# Substitutions in a minibinder against FliN

The target is the flagellar motor switch protein FliN.

Target sequence: MSDEAIEDIHDAHGLLNSYEDILDITVDFVSELGTTNMSVSELLKLEVGSVIDLEKPAGESVELYINKRIFGKGEVMVYEKNLAIRINEILDSKTVLQYFKKEI

Starting binder sequence: SEVVEEIIEEAAELIAELAEELEKVKTLEEARDTLIFQFIVISFHIEKKGRGLSDEEVEELKRLAAPGMLELYHAAVEALRRQ

The predicted pose of the binder on its target:
């Protein structure tokens, strides 16, 4: 059995091969209301009814992520009885890529 | 046109960034996710810069970006499979 035959079989599965293949992919869209840090001792004091400050000023846009990468900012709203996001800003390509480089 | 040429040059820079990001991936899933995210970034860049173009022209620019990105992605997959 030749190496070429093995590679052909292997390459036939699981690869994205076209523009159309990329368009058909489902991604995760996530909005983040805010984040905070706390110690374990602080966490263990939490109970039903506790309030956690997410350190996001009221009225400030929330960050939007696609597959855990920053994509833009949006406003939390209600649409047809569900929570929804109105996109306020899609970060420009340079800003997104600089953000990405910092994660190294 | 000048707008189209500028878009193509900027897209090429973004595609070169994809090559750098693909050098850092450690799994096939990461390579795939990197390709998809960078394609999304480039696609929105084309939409933003191409507001004066027809929908068909904008779509064609996005389609033209895909082959080079897929080639980089396939090379990264090949390198990962040899490990």
């Amino acid at each position: 059995m030749s190496d070429e035959a093995i590679e052909d079989i292997h390459d036939a599965h699981g690869l994205l091969n076209s523009y159309e293949d990329i368009l058909d992919i489902t991604v995760d869209f996530v909005s983040e209301l805010g984040t905070t840090n706390m110690s374990v001792s602080e966490l263990l004091k939490l109970e039903v009814g506790s309030v956690i400050d997410l350190e996001k000023p009221a009225g400030e846009s929330v960050e939007l992520y696609i597959n855990k990468r920053i994509f833009g900012k949006g406003e939390v709203m209600v649409y047809e009885k569900n929570l929804a996001i109105r996109i306020n800003e899609i970060l420009d390509s340079k800003t997104v890529l600089q953000y990405f480089k910092k994660e190294i | 046109s000048e707008v189209v040429e500028e878009i193509i040059e900027e897209a090429a820079e973004l595609i070169a960034e994809l090559a750098e990001e693909l050098e850092k991936v450690k799994t096939l899933e990461e390579a795939r996710d990197t390709l998809i995210f960078q394609f999304i970034v480039i696609s929105f860049h084309i939409e933003k810069k191409g507001r004066g173009l027809s929908d068909e022209e904008v779509e064609e620019l996005k389609r033209l970006a895909a082959p080079g990105m897929l080639e980089l992605y396939h090379a990264a997959v090949e390198a990962l499979r040899r490990q």

Every structure and change in binding described here is computed, not measured.

## Helix 1 and the rim of the interface

Problem: Where does a binder with aspartate in place of Glu17 and alanine in place of Pro67 land relative to the start?

Solution: On par, by prediction. The shorter Asp17 trades a salt bridge with target Lys101 for contact with target Leu97, while position 67 has no steady contact either way. Only improvements carry forward, so the starting design stays.

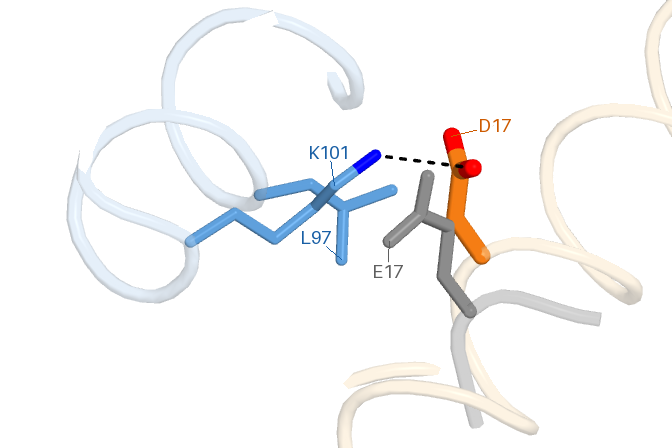
Aspartate in place of Glu17 near target Leu97 and Lys101, with the old side chain gray, the new one orange and target residues blue. The close-ups each come from a single predicted structure, whose polar contacts are dashed; a bond that most other predictions lack is treated as absent in the text.

Problem: What is the effect on binding of alanine in place of Glu17 and serine in place of Val77?

Solution: The predicted effect is neutral. Ala17 touches target Phe100 instead of pairing with Lys101, and Ser77 keeps valine's contact with target Leu15. The salt bridge again seems dispensable.

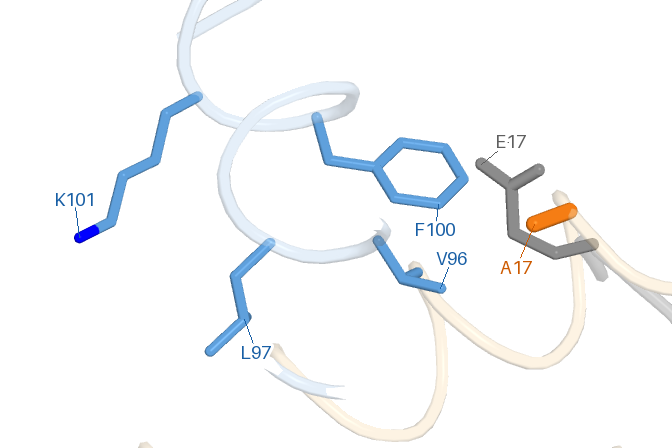
Alanine in place of Glu17, near target Phe100 and Lys101.

## The binding face of helices 2 and 3

Problem: Do tyrosines in place of Phe44 and Leu70 raise, lower or preserve binding?

Solution: They lower predicted binding. Tyr44 still rests against target Phe71 and Ile90. Tyr70 gains a hydrogen bond to the backbone of target Ser18 but loses leucine's hydrophobic contact with Ile22, possibly a poor exchange. Binder His45 also parts from target Ser93.

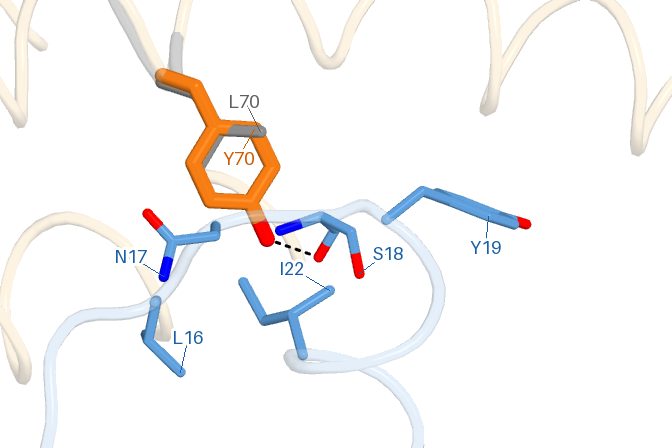
Tyrosine in place of Leu70 near target Ser18 and Ile22, with the old binder overlaid on the new pose.

Problem: How does a candidate with tyrosines in place of Phe44 and Arg81 compare?

Solution: It is expected to match the best design so far. Tyr44 keeps the same partners. Arg81 only grazes the target, whereas Tyr81 meets target Ile9 and hydrogen-bonds to His13. This points toward Tyr70 as the previous candidate's liability, although Tyr81 could be masking a cost of Tyr44.

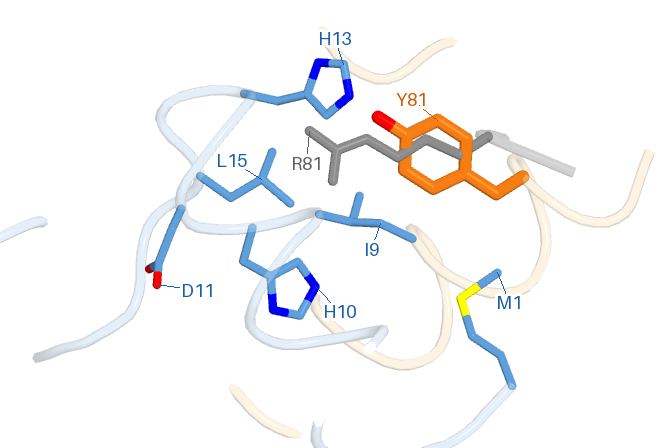
Tyrosine in place of Arg81, near target Ile9 and His13.

Problem: What happens to binding with glutamate in place of Lys48 and proline in place of Gly68?

Solution: Predicted binding is roughly unchanged. Position 48 gives up only a glancing contact with target Asp92, and position 68 has no steady partner before or after.

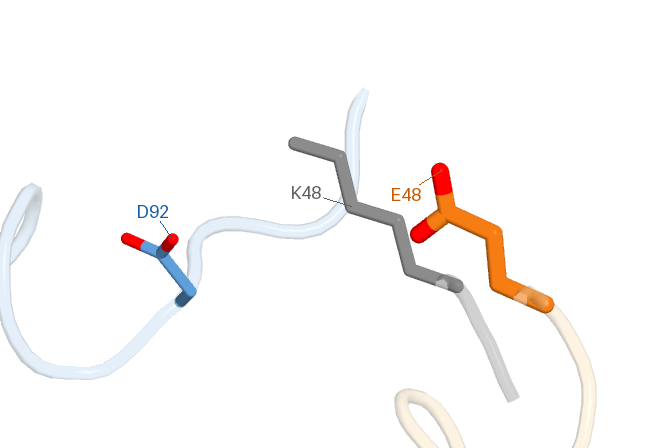
Glutamate in place of Lys48, near target Asp92.

Problem: Where does a candidate with tyrosine in place of Phe37 and alanine in place of Phe44 land?

Solution: Below the best design so far, by prediction. Tyr37 hydrogen-bonds to the backbone of target Ile70 but leaves Ile66. The small Ala44 loses target Phe71 and scarcely reaches Ile90. Thinner hydrophobic coverage at either position could explain the drop.

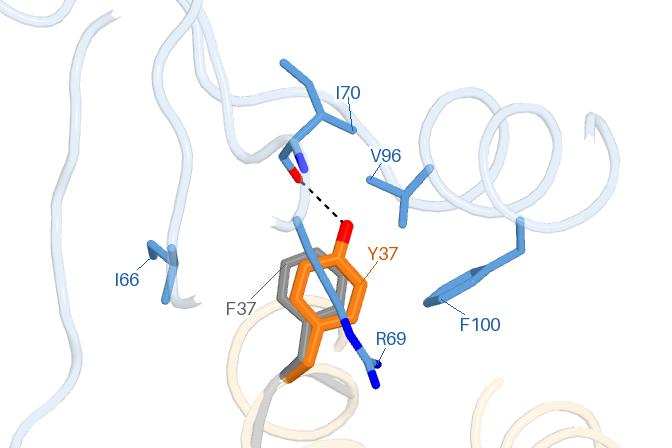
Tyrosine in place of Phe37, near target Ile66, Arg69 and Ile70.

Problem: What is the effect of proline in place of Asp33 and leucine in place of Ile36?

Solution: The predicted effect is strongly negative. Beforehand, Ile36 lies against target Leu16 and Ile25, and Asp33 skims target Asn67 and Arg69. The candidate cannot be placed reliably, so its contacts are unknown. Proline may distort helix 2, or leucine's different branching may fit poorly.

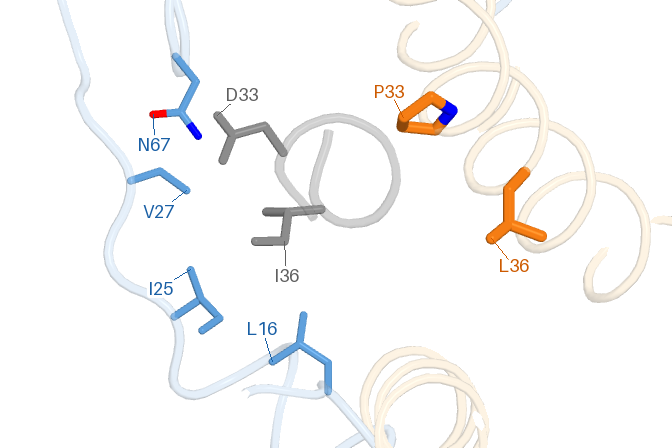
Proline in place of Asp33 and leucine in place of Ile36, overlaid on the earlier pose near target Leu16, Ile25 and Asn67.

## Around target Phe100 and Leu16

Problem: Do aspartate in place of Glu17 and tyrosine in place of Gln38 raise, lower or preserve binding?

Solution: They raise predicted binding, and both carry forward. Asp17 keeps the salt bridge to target Lys101. Tyr38 settles against target Leu97 and Phe100, which glutamine hardly reaches. An aromatic ring suits that hydrophobic surface, and Asp17 appears earlier in a neutral pair, so Tyr38 is the likelier contributor, though it is not tested alone.

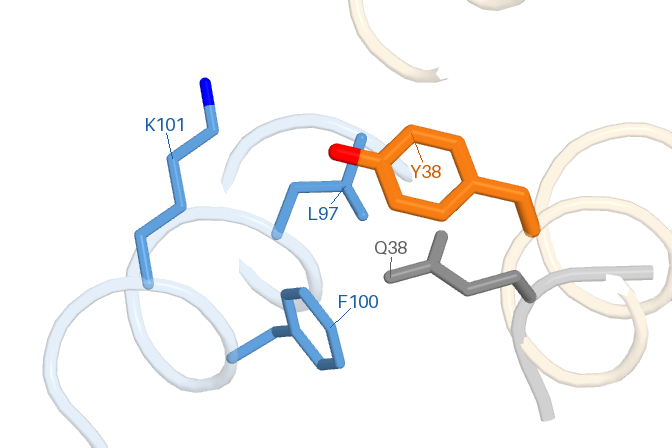
Tyrosine in place of Gln38, near target Leu97 and Phe100.

Problem: How does a candidate with tyrosine in place of Arg63 and methionine in place of Tyr73 compare?

Solution: It is expected to match the best design so far. Tyr63 stays on target Tyr19 without the salt bridge to Glu20, and Met73 stays on target Leu16 without the backbone hydrogen bond or the Leu15 contact. Covering these surfaces may matter more than the polar links.

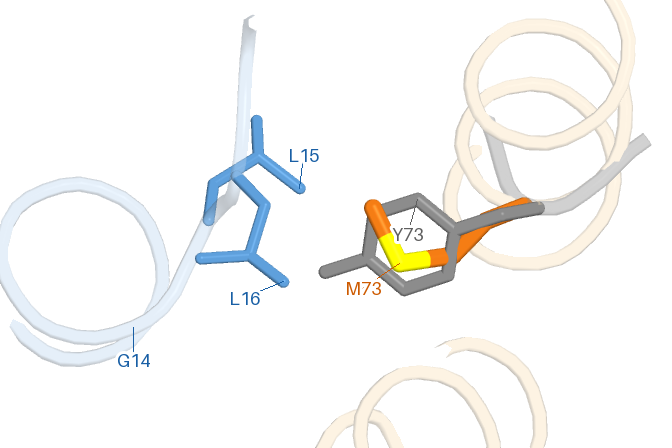
Methionine in place of Tyr73, near target Leu15 and Leu16.

Problem: What happens with lysine in place of Arg32 and isoleucine in place of Thr34?

Solution: Predicted binding improves, and both substitutions are kept. Marginal contacts become steady ones: Lys32 with target Leu16, and the more hydrophobic Ile34 with target Phe100, which binder Tyr38 now leaves. Binder Asp33 also gains a salt bridge to target Arg69. Either substitution could be responsible.

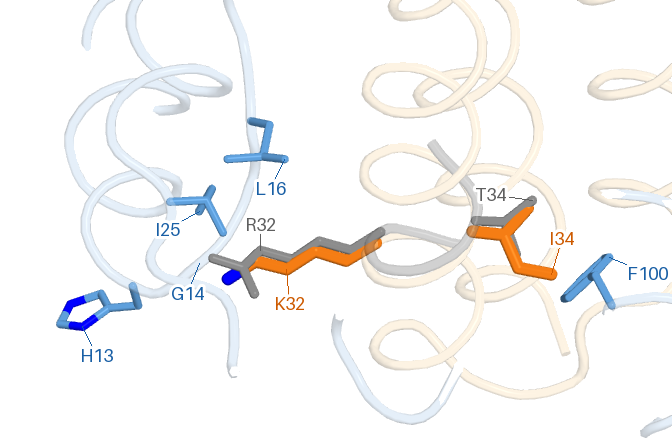
Lysine in place of Arg32 and isoleucine in place of Thr34, near target Leu16 and Phe100.

Problem: Where does a candidate with leucine in place of Tyr38 and histidine in place of Phe44 land?

Solution: Far below the best design so far, by prediction. Leu38 loses tyrosine's contact with target Leu97. His44 still touches target Ile90, but its more polar ring may suit that hydrophobic spot less well. Binder Ile36 also loses target Leu16 and Ile22.

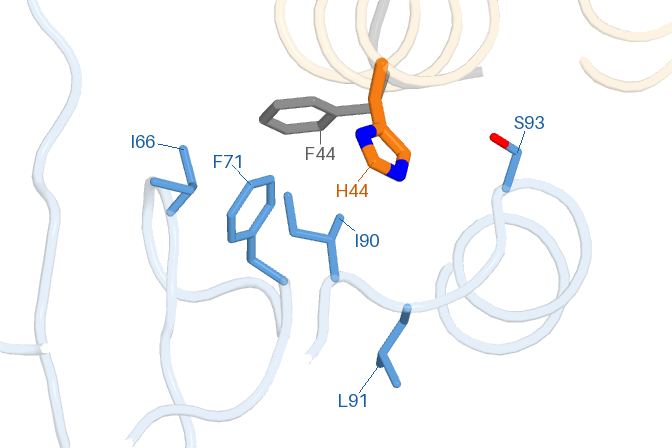
Histidine in place of Phe44, near target Phe71 and Ile90.

Problem: What is the effect of tryptophan in place of Ile36 and lysine in place of Leu70?

Solution: The computed effect is strongly negative. Both original residues contact target Leu16 and Ile22, and no dependable arrangement emerges for the candidate. A bulky ring and a charge may be more than this hydrophobic patch can accommodate.

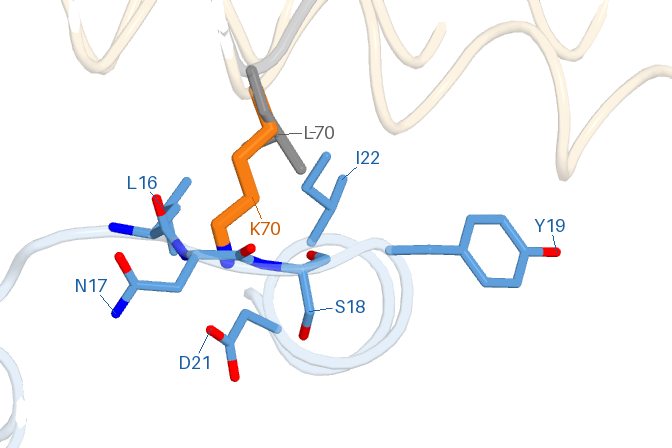
Lysine in place of Leu70, overlaid on the earlier pose near target Leu16 and Ile22.

Problem: Do phenylalanine in place of Leu14 and lysine in place of Arg63 raise, lower or preserve binding?

Solution: They lower modelled binding. Phe14 reaches target Asp92 as well as Ser93, while Lys63 keeps target Tyr19 but loses the Glu20 salt bridge. That loss is tolerated with Tyr63, so the cost may lie elsewhere: binder Asp17 and Asp33 lose their salt bridges, and Ile34 leaves target Phe100.

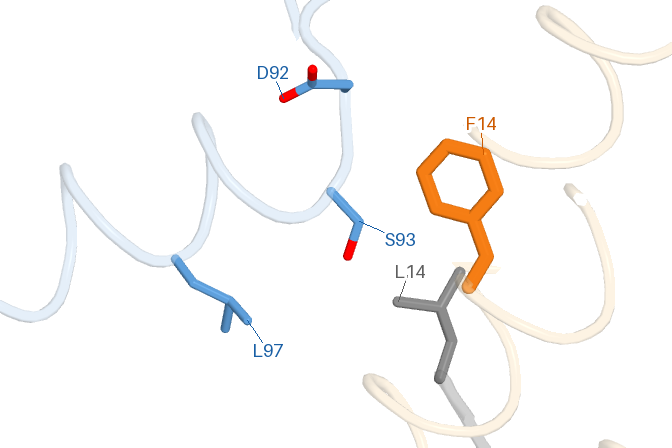
Phenylalanine in place of Leu14, near target Asp92 and Ser93.

Problem: How does a candidate with glutamine in place of Asp17 and phenylalanine in place of Ile36 compare?

Solution: It is expected to fall far short of the best design so far. Gln17 exchanges the salt bridge with target Lys101 for a hydrogen bond to the backbone of target Phe100. Phe36 reaches target Val27 but loses Ile22. Since position 17 tolerates other substitutions, a poorly fitting ring at 36 is the likelier cause.

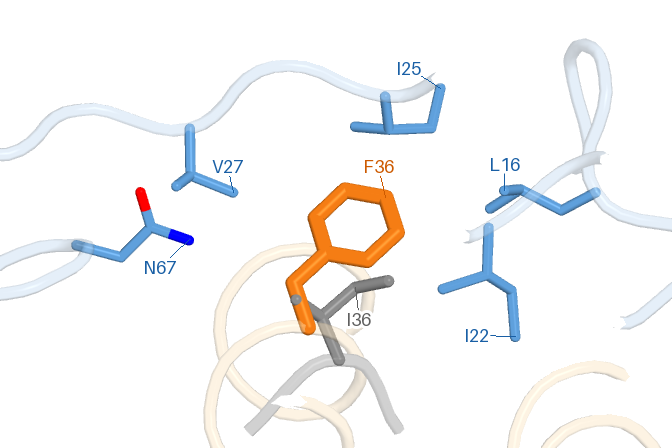
Phenylalanine in place of Ile36, near target Ile22, Ile25 and Val27.

## Target Tyr19 and the polar margins

Problem: What happens with tyrosine in place of Phe39 and asparagine in place of Ala66?

Solution: Predicted binding hardly moves. Tyr39 keeps target Ile22 and Leu23 but loses Tyr19. Asn66 retains alanine's contact with target Tyr19 and adds a backbone hydrogen bond, so gains and losses may cancel.

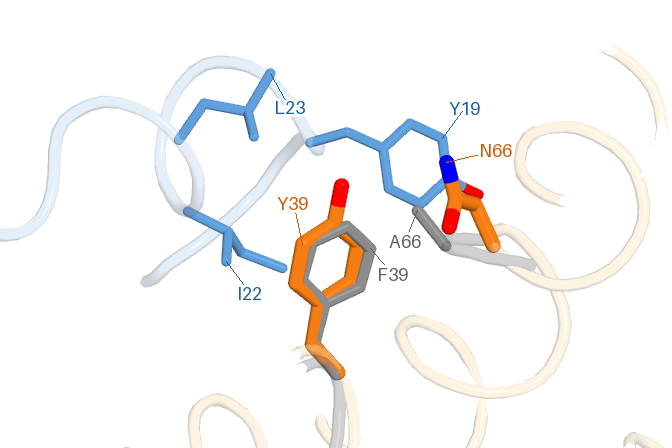
Tyrosine in place of Phe39 and asparagine in place of Ala66, near target Tyr19, Ile22 and Leu23.

Problem: Where does a candidate with glutamate in place of Asp33 and tyrosine in place of Lys48 land?

Solution: Far below the best design so far, by prediction. Glu33 has the same charge but loses the salt bridge to target Arg69, perhaps because it is longer. Tyr48 loses lysine's faint contacts with target Ile90 and Asp92. These changes do not fully explain so large a drop.

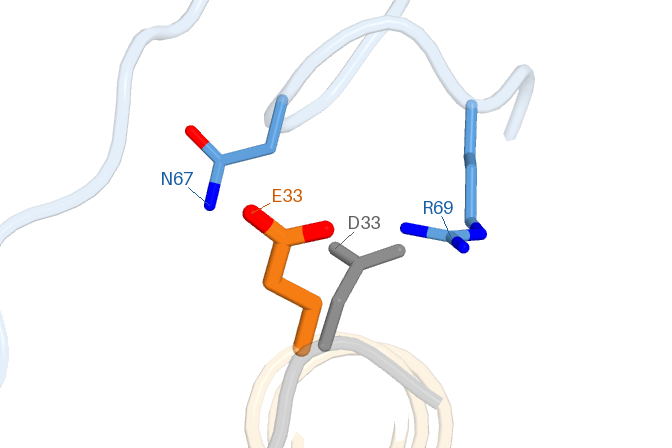
Glutamate in place of Asp33, near target Asn67 and Arg69.

Problem: What is the effect of arginine in place of Glu21 and methionine in place of Glu59?

Solution: The modelled effect is neutral. Position 21 touches target Phe100 with either charge. Met59 loses the hydrogen bond to target Tyr19, possibly offset by binder His45 regaining one to target Ser93.

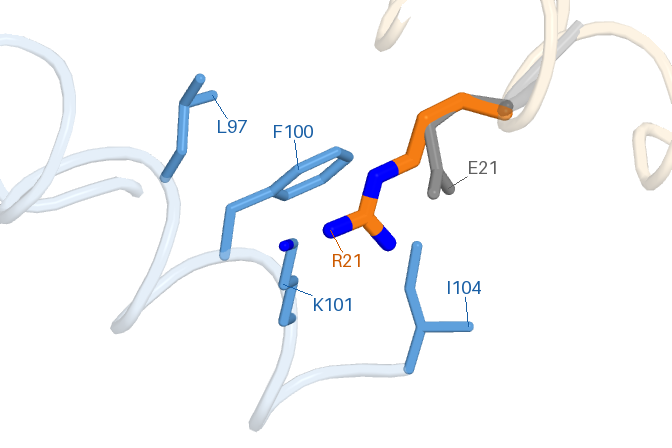
Arginine in place of Glu21, near target Phe100 and Lys101.

Problem: Do threonine in place of Ala11 and arginine in place of Glu60 raise, lower or preserve binding?

Solution: They raise predicted binding, and both carry forward. Neither position has a steady target contact before or after, so the cause is unclear. Any benefit may be indirect: binder Lys48 now hydrogen-bonds to the backbone of target Ile90, and binder Glu59 rests against target Tyr19.

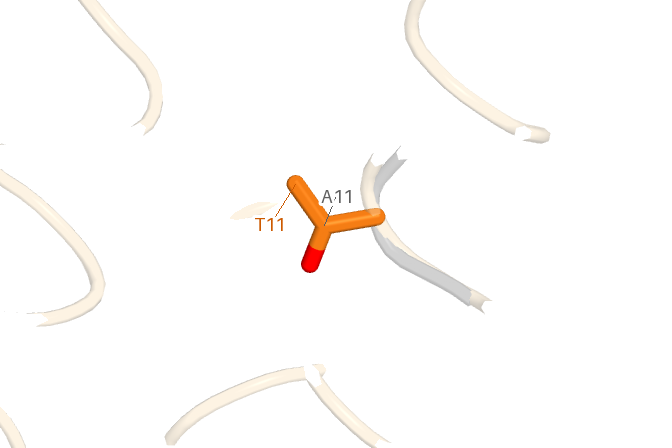
Threonine in place of Ala11, with no target residue close enough to show.

Problem: How does a candidate with arginines in place of Glu47 and Lys62 compare?

Solution: It is expected to match the best design so far and is not kept. Position 47 still has no steady partner, and Arg62, like lysine, only brushes target Tyr19.

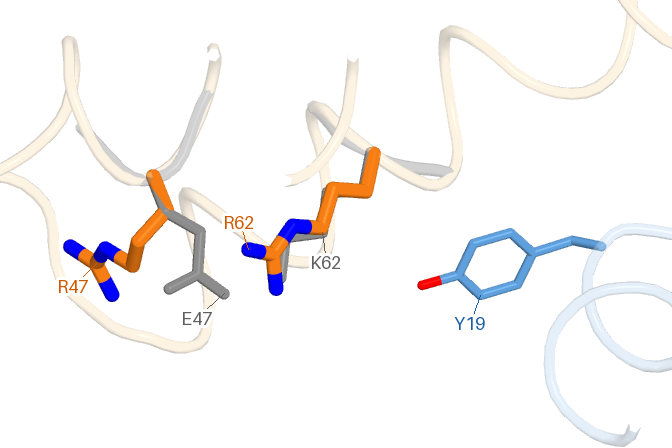
Arginines in place of Glu47 and Lys62, shown with target Tyr19.

## The interface as a whole

The best design overall carries Thr11, Asp17, Lys32, Ile34, Tyr38 and Arg60. It is predicted to bind far better than the start, with a confidently modelled interface.

Final sequence: SEVVEEIIEETAELIADLAEELEKVKTLEEAKDILIFYFIVISFHIEKKGRGLSDEEVERLKRLAAPGMLELYHAAVEALRRQ

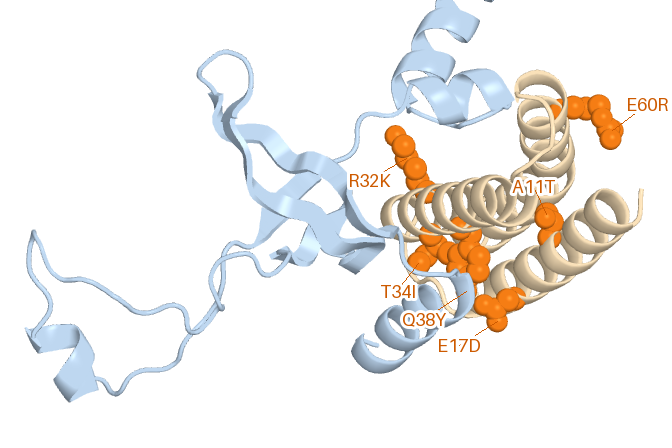
The final complex, with the target pale blue, the binder pale orange and side chains that differ from the start as orange spheres.

The predictions favor a hydrophobic face on binder helix 2. Ile36 fits target Leu16, Ile22 and Ile25, while Phe39 covers target Tyr19, Ile22 and Leu23. Ile40 meets target Ile66, and a large aromatic residue at 44 covers target Phe71 and Ile90. Aliphatic side chains at 34 and 41 and aromatic ones at 37 and 38 engage the target helix around Leu97 and Phe100. On helix 3, leucine is favored at 70, against target Leu16 and Ile22.

Around this core, the predictions favor the short, acidic Asp33 opposite target Arg69, and Lys32 beside target Leu16. Binder positions 17, 21, 47, 59, 62, 73 and 77 appear more forgiving.

They disfavor candidates that replace Ile36, put proline or glutamate at 33, put alanine or histidine at 44, or put tyrosine or lysine at 70. Leu38, Tyr37 and Phe14 also occur in candidates predicted to be weaker. Because every substitution comes with a partner, each of these preferences is an inference.